# Tuning a nanobody against a PIN domain nuclease

The target is a PIN domain nuclease from Verrucomicrobiota: MAPLIDTHVWIWWLSRLPRLSPKIISLLDEMPDRPFLSVASLWELSLLVEIGRVQLMPNAAAWLEQAIHPETVRLAQITRAVAVELFTFPKKFRRDPADRIIVATARALDLPLLTYDQGIRKSGLVKIWKPE

Starting nanobody, numbered sequentially along the chain: QVQLQESGGGLVQAGGSLRLSCAASGRTSGLLISGWFRQAPGKEREFVAAVYLNSGNTYNADSVKGRFTISRDNAKNTVSLQMNSLKPEDTAVYYCAAKKGLNDPSIDYAYWGQGTQVTVSS

This is the structural model for those sequences.
């Protein structure tokens, strides 16, 4: 089953950064159903570029056009169901807005989440995607 | 997976033109960058040009700027290299390549064609 990927996995995957193993990169490249990406990740990318945390080739706009293409990812909107999910988190789950929307999106769509964030992985709030 | 097939190579006199084509087949979904490389006898393979398949942005090596133009036709899954003002130094086997990443367009290509010979006589 295709995962929802978080913002960092999306960037690492397409920019070929070593934080993803070659095995995971190959799986994402070749999976027949494209991974899902929350529109919250688009907003988060804009912030990362603005503060200089990422540099994208050849430039941010051209990279983004390629990176959100339907043959690359399936964009997931912030629907009513996603918004309802935001009210289901326990008080101890304290995350920034993008993380919360991404987790809520995975829950609303019943998708496993591909993330390396240990707090999210240990939360028990979302299925964690595993390579086969 | 992805199969790439070059065509259009041949013999041409200096100052002439050739157009190379590269057809992609197989699991082409998700290809993001395609490019051309060349290798002359006794030399290392070198980057020639690349095109970002969805945005159309291009990048050429300095040695071919102004003379070579890369283009794509996404409807036909083809990428072409128009080579003008050819010089004997352009003599090489030309390889089509493609990748599904968005890193540096001159490196890290995963899929390669078999190559097509271009020979420029003086």
């Amino acid at each position: 089953m295709a995962p929802l990927i978080d913002t960092h996995v999306w960037i690492w995957w397409l920019s070929r950064l070593p934080r993803l193993s070659p095995k995971i990169i190959s799986l994402l490249d070749e999976m027949p159903d494209r991974p899902f990406l929350s529109v919250a990740s688009l907003w988060e990318l804009s912030l990362l570029v603005e503060i200089g945390r990422v540099q994208l080739m050849p430039n941010a706009a051209a990279w983004l056009e390629q990176a959100i293409h339907p043959e690359t990812v399936r964009l997931a909107q912030i629907t009513r169901a996603v918004a309802v999910e935001l009210f289901t988190f326990p008080k101890k789950f304290r995350r920034d807005p993008a993380d919360r929307i991404i987790v809520a999106t995975a829950r609303a769509l019943d998708l496993p989440l591909l993330t390396y964030d240990q707090g999210i992985r240990k939360s028990g709030l979302v299925k964690i995607w595993k390579p086969e | 997976q992805v199969q790439l097939q070059e065509s259009g190579g041949g013999l041409v006199q200096a100052g002439g033109s050739l157009r190379l084509s590269c057809a992609a087949s197989g699991r082409t979904s998700g290809l993001l960058i395609s490019g051309w490389f060349r290798q002359a006898p006794g030399k290392e393979r070198e980057f020639v040009a690349a095109v970002y398949l969805n945005s159309g942005n291009t990048y050429n090596a300095d040695s071919v700027k102004g003379r070579f133009t890369i283009s794509r036709d996404n409807a036909k899954n083809t990428v072409s290299l128009q080579m003008n003002s050819l010089k004997p130094e352009d003599t090489a086997v030309y390889y089509c390549a493609a990748k599904k990443g968005l890193n540096d367009p001159s490196i890290d290509y995963a899929y390669w064609g078999q190559g097509t010979q271009v020979t420029v006589s003086s």

All structures and binding changes here come from a model's prediction for each mutant, and none is measured.

## 1. L32I/D108W

This pair is predicted to bind far worse than the starting design, our first parent. Binder L32 in CDR1 lies against target Q66 and hydrogen-bonds to it through its backbone, while D108 in CDR3 only grazes target R16. The mutant cannot be placed reliably, so branching at 32 and bulk at 108 both remain suspects.

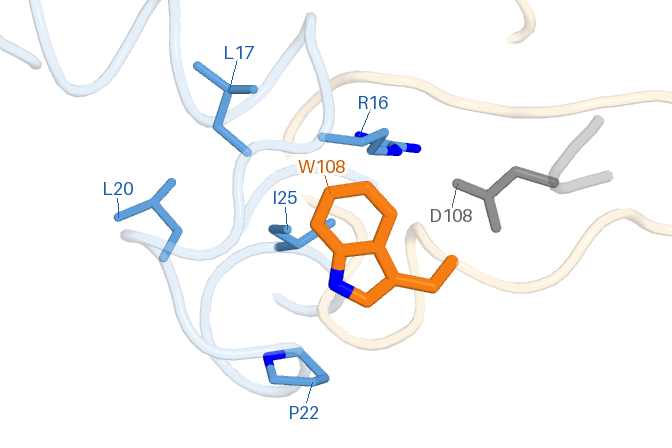
D108W overlaid on the parent's pose near target R16, L17 and L20, with the old side chain gray, the new one orange and target residues blue. These views use one predicted model apiece and draw its polar contacts as dashes; a bond that most other predictions lack is treated as absent in the text.

## 2. S55A/N57D

These CDR2 swaps are expected to help. A55 keeps serine's backbone hydrogen bond to target Q66 and adds side-chain contact with target A62 and Q66, plausibly because a methyl group sits comfortably against this helix. Binder 57 goes from brushing target A62 to resting on target P58. Either could supply the gain, and both enter the parent.

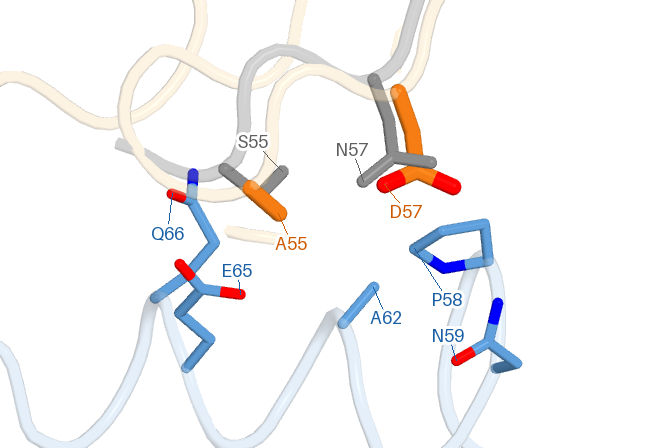
S55A and N57D beside target P58, A62 and Q66.

## 3. N103M/Y111E

A large predicted loss follows these CDR3 swaps. In the parent, N103 leans on target R16 and Y111 hydrogen-bonds to target E30. A glutamate at 111 might be repelled by E30, but the mutant has no trustworthy pose in which to check.

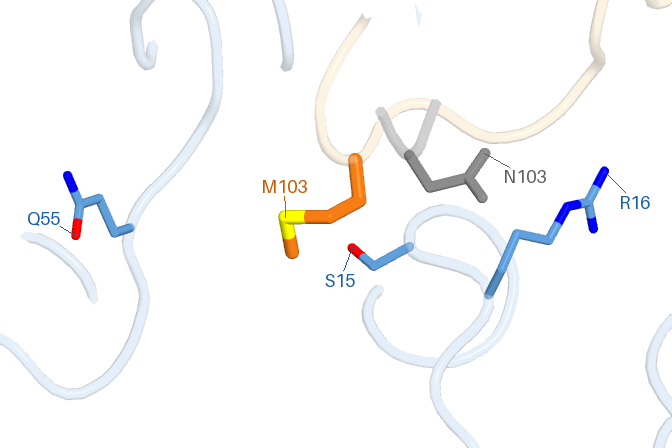
N103M near target S15 and R16.

## 4. S29Y/L53F

This mutant is predicted to bind worse. The tyrosine in CDR1 turns a glancing contact with target E71 into a fuller one, while F53 in CDR2 stays as marginal to target Q66 as leucine was. Meanwhile binder A55 loses its side-chain contact with Q66, so extra surface at the edge may come at the centre's expense.

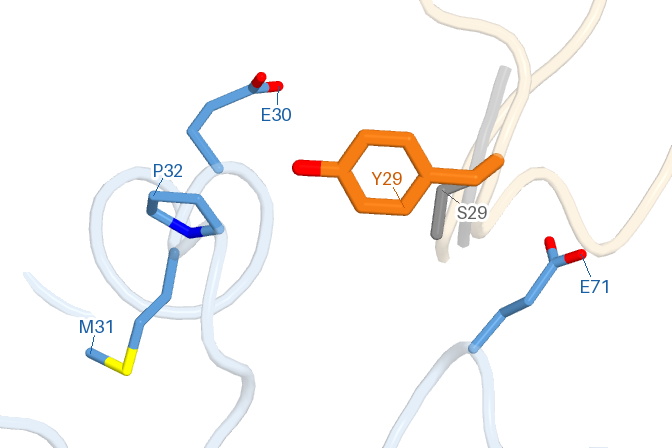
S29Y near target E30, P32 and E71.

## 5. Y52L/D104S

The result is a predicted gain, and both swaps carry forward. L52 in CDR2 covers target P58 and Q66 just as tyrosine did, and CDR3 position 104 still only skims target M57. Binder A55 now reaches target E65, though binder Y59 leaves P58. Perhaps the smaller hydrophobe lets CDR2 settle, or shedding a negative charge suits the acidic residues at this site.

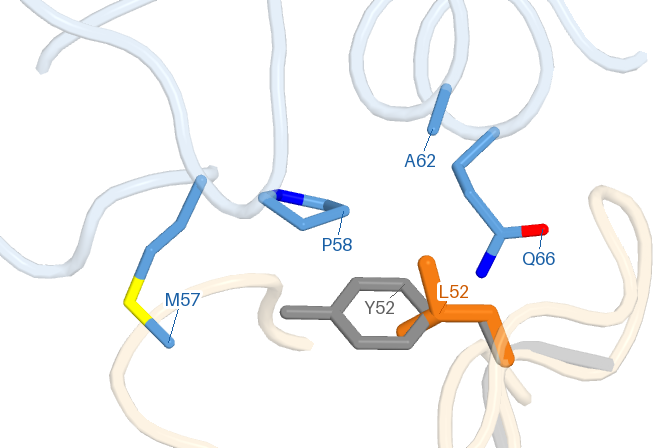
Y52L beside target P58, A62 and Q66.

## 6. I33T/N54H/S106G

Together these are expected to help, giving a new parent. H54 in CDR2 gives up asparagine's side-chain hydrogen bond to target Q66 but keeps the backbone one, along with the bond to target H69 and close contact with both. Binder Y59 returns to target P58.

Histidine offers a flat ring that can still hydrogen-bond, which may suit this spot. Positions 33 (CDR1) and 106 (CDR3) have no lasting target contact before or after, but could influence loop shape, so the credit stays shared.

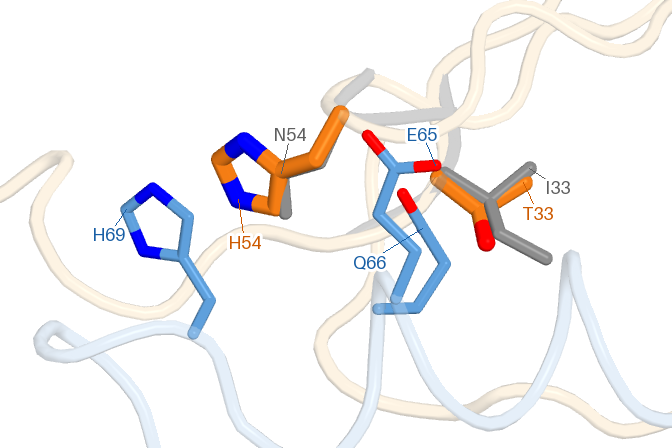
N54H and I33T, with target E65, Q66 and H69.

## 7. S34T/H54L/A55S

This trio is expected to hurt badly. L54 still touches target Q66 and H69 but cannot hydrogen-bond to H69. Going back to S55 drops side-chain contact with target A62 and Q66, and CDR1 position 34 stays off the interface. Binder G30, L32 and D57 also lose contacts, suggesting that the disturbance spreads across two loops.

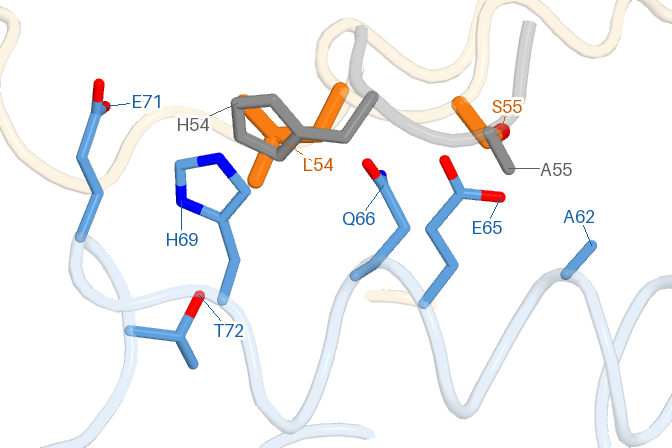
H54L and A55S near target A62, E65, Q66 and H69.

## 8. K100E/P105I

Here the predicted loss is large. K100 in CDR3 forms a salt bridge with target E30 and a hydrogen bond to the backbone of target D29. Glutamate loses both and sits close to D29's like charge, although it finds a salt bridge with target R16. Charge reversal is a likely culprit, but I105 also removes a proline from the loop, along with its faint contact with target M57.

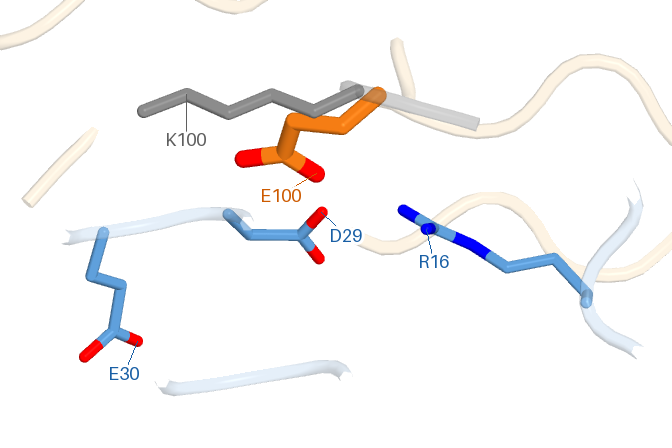
K100E among target R16, D29 and E30.

## 9. H54N/P105Y

The mutant is predicted to bind much worse. N54 hydrogen-bonds to target Q66 through its side chain but no longer to target H69, and Y105 makes no sustained contact. Binder A55 slips off target E65, and binder L102 off target A67. Asparagine served at 54 in earlier parents, so I also suspect the lost proline, which may brace CDR3.

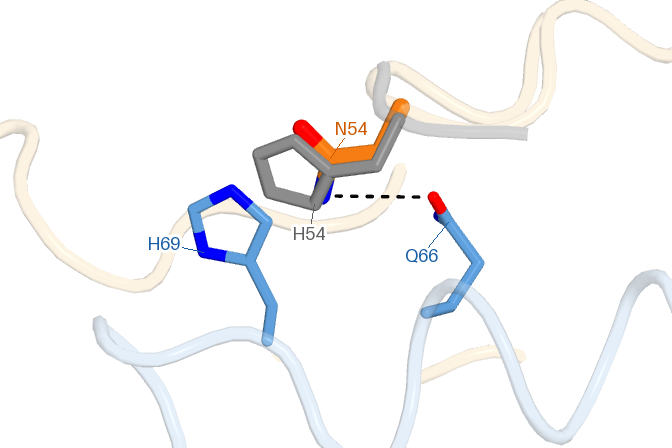
H54N beside target Q66 and H69.

## 10. G30H/Y111D

Predicted binding is about unchanged, and the parent stays. In CDR1, H30 trades glycine's backbone hydrogen bond to target E71 for a bond to the backbone of target D29 and contact with target R34. D111 loses tyrosine's bond to target E30.

The effects may cancel. Still, an acid at 111 is tolerated here, which weakens the case against Y111E in mutant 3.

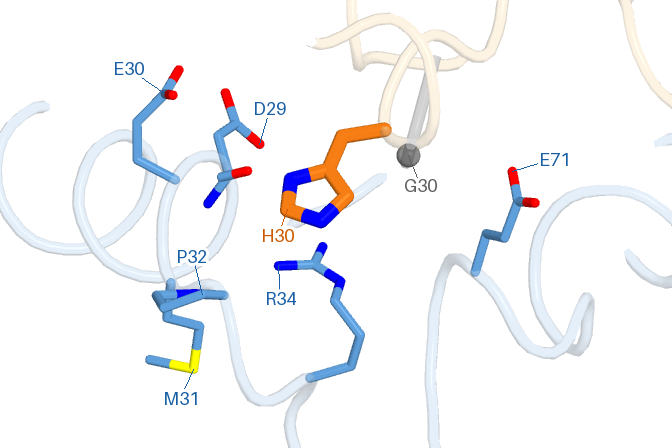
G30H near target D29, R34 and E71.

## 11. G30M/L52G

These swaps are expected to hurt a great deal, and the modelled placement is too uncertain to read. Glycine at 52 removes the side chain that covered target P58 and Q66 and probably loosens CDR2. Methionine could disturb binder G30's bond to target E71, though histidine has just shown that bulk at 30 can be accommodated.

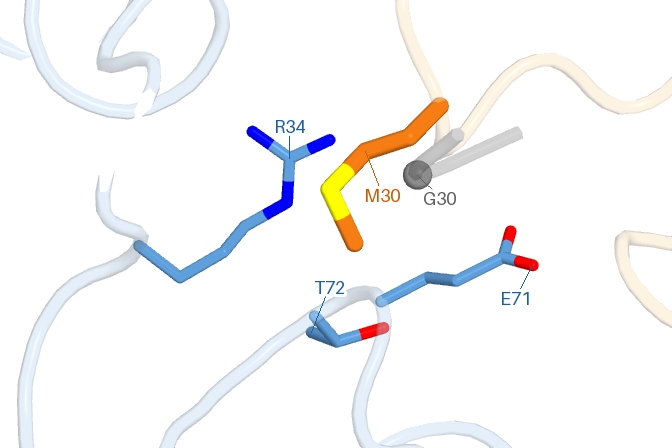
G30M near target R34, E71 and T72.

## 12. T28L/G30A/A55P

The combination brings a steep predicted loss. L28 and A30 in CDR1 lose their predecessors' contacts with target E71, and P55 lets go of target A62, E65 and Q66. Proline has no backbone NH to donate and restricts the loop, which could explain why the backbone bonds to Q66 vanish at binder 55, 54 and 32 together.

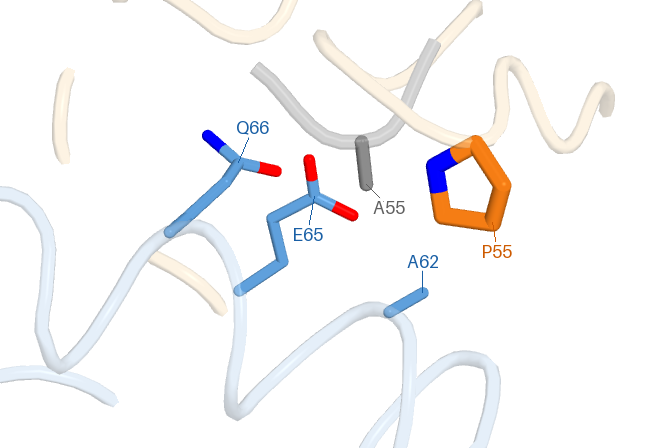
A55P near target A62, E65 and Q66.

## 13. G30V/L52N/N103P

This one is predicted to bind far worse. The swaps alter the parent's contacts with target E71, P58/Q66 and R16, respectively, and no dependable pose emerges. Asparagine may be too small and polar where leucine and tyrosine both fit, while valine and proline each restrict a loop backbone. Their effects cannot be separated.

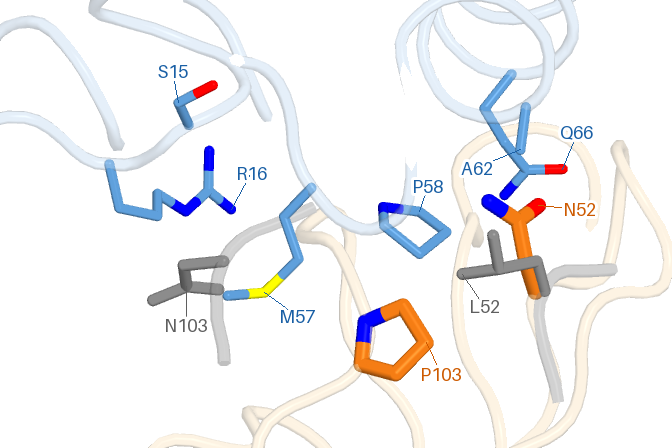
L52N and N103P overlaid on the parent's pose near target R16, P58 and Q66.

## 14. L53F/H54V/N103S

A large loss is predicted. V54 touches target E65, Q66 and H69 but, like leucine, cannot hydrogen-bond to H69. F53 remains peripheral, and binder A55 and Y59 lose contact with target E65 and P58. S103 keeps target R16, adds target S15 and forms a backbone bond with target L14. Those additions apparently do not offset the changes in CDR2.

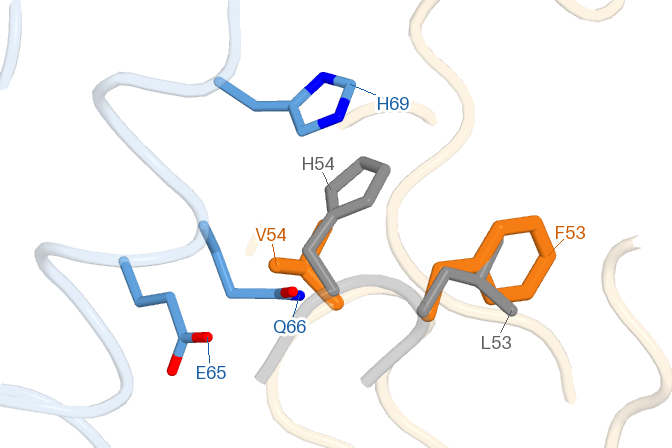
H54V and L53F near target E65, Q66 and H69.

## 15. A55L/S104N

The pair is expected to hurt. L55 touches the same three target residues as alanine, A62, E65 and Q66, yet binder 55, 54 and 32 all lose their backbone bonds to Q66. N104 remains at the fringe of target M57. My reading is that leucine props the loop away from the helix.

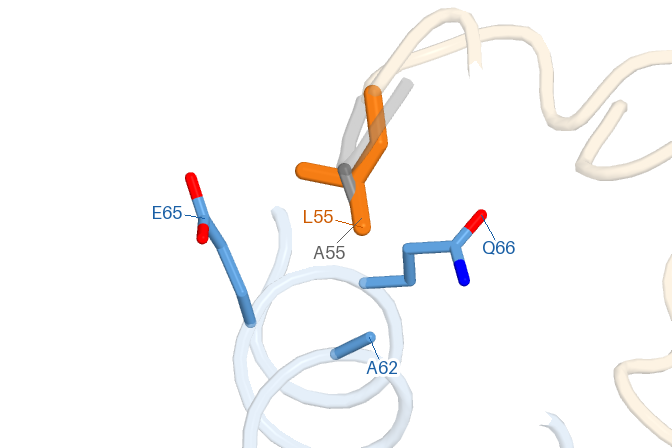
A55L against target A62, E65 and Q66.

## 16. R27A/L102F

This mutant is predicted to bind worse. A27 in CDR1 loses arginine's hydrogen bond to the backbone of target E30, and binder G30 loses its bond to target E71. F102 in CDR3 keeps leucine's backbone bond to target L14 and its contacts with target L14, W63, Q66 and A67. That points toward the missing arginine, though a tight fit for phenylalanine is also possible.

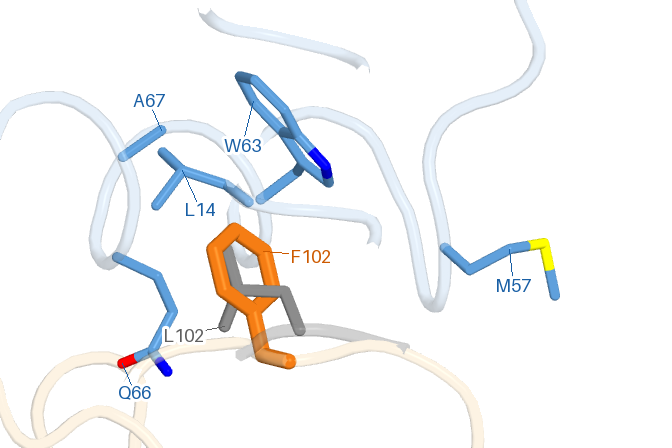
L102F among target L14, W63, Q66 and A67.

## What the predictions favor

The best design is mutant 6, which carries I33T/Y52L/N54H/S55A/N57D/D104S/S106G and is predicted to bind far better than the start, with a confidently modelled interface.

Its sequence: QVQLQESGGGLVQAGGSLRLSCAASGRTSGLLTSGWFRQAPGKEREFVAAVLLHAGDTYNADSVKGRFTISRDNAKNTVSLQMNSLKPEDTAVYYCAAKKGLNSPGIDYAYWGQGTQVTVSS

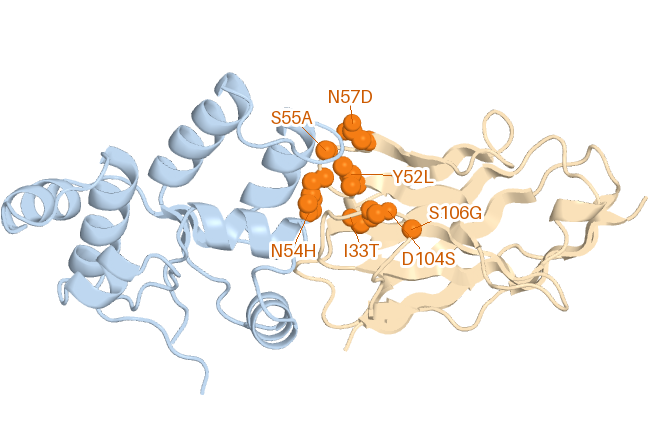
The final complex, with the target pale blue, the binder pale orange and side chains that differ from the start as orange spheres.

Target Q66 is the hub, held by backbone hydrogen bonds from binder 32, 54 and 55. Around it, the predictions favor alanine at binder 55, histidine at 54 to bond with target H69, and a hydrophobe such as leucine at 52, joining binder D57 and Y59 on target P58.

On the other side, they favor keeping binder L102 in the largely hydrophobic patch of target L14, W63 and A67, binder N103 by target R16, and the basic binder residues R27 and K100 facing target D29 and E30.

Since every mutant combines swaps, the cautions are inferences. Avoid bulk or proline at binder 55, aliphatic side chains at 54, glycine or asparagine at 52, phenylalanine at 53, an acid at 100, and replacing P105.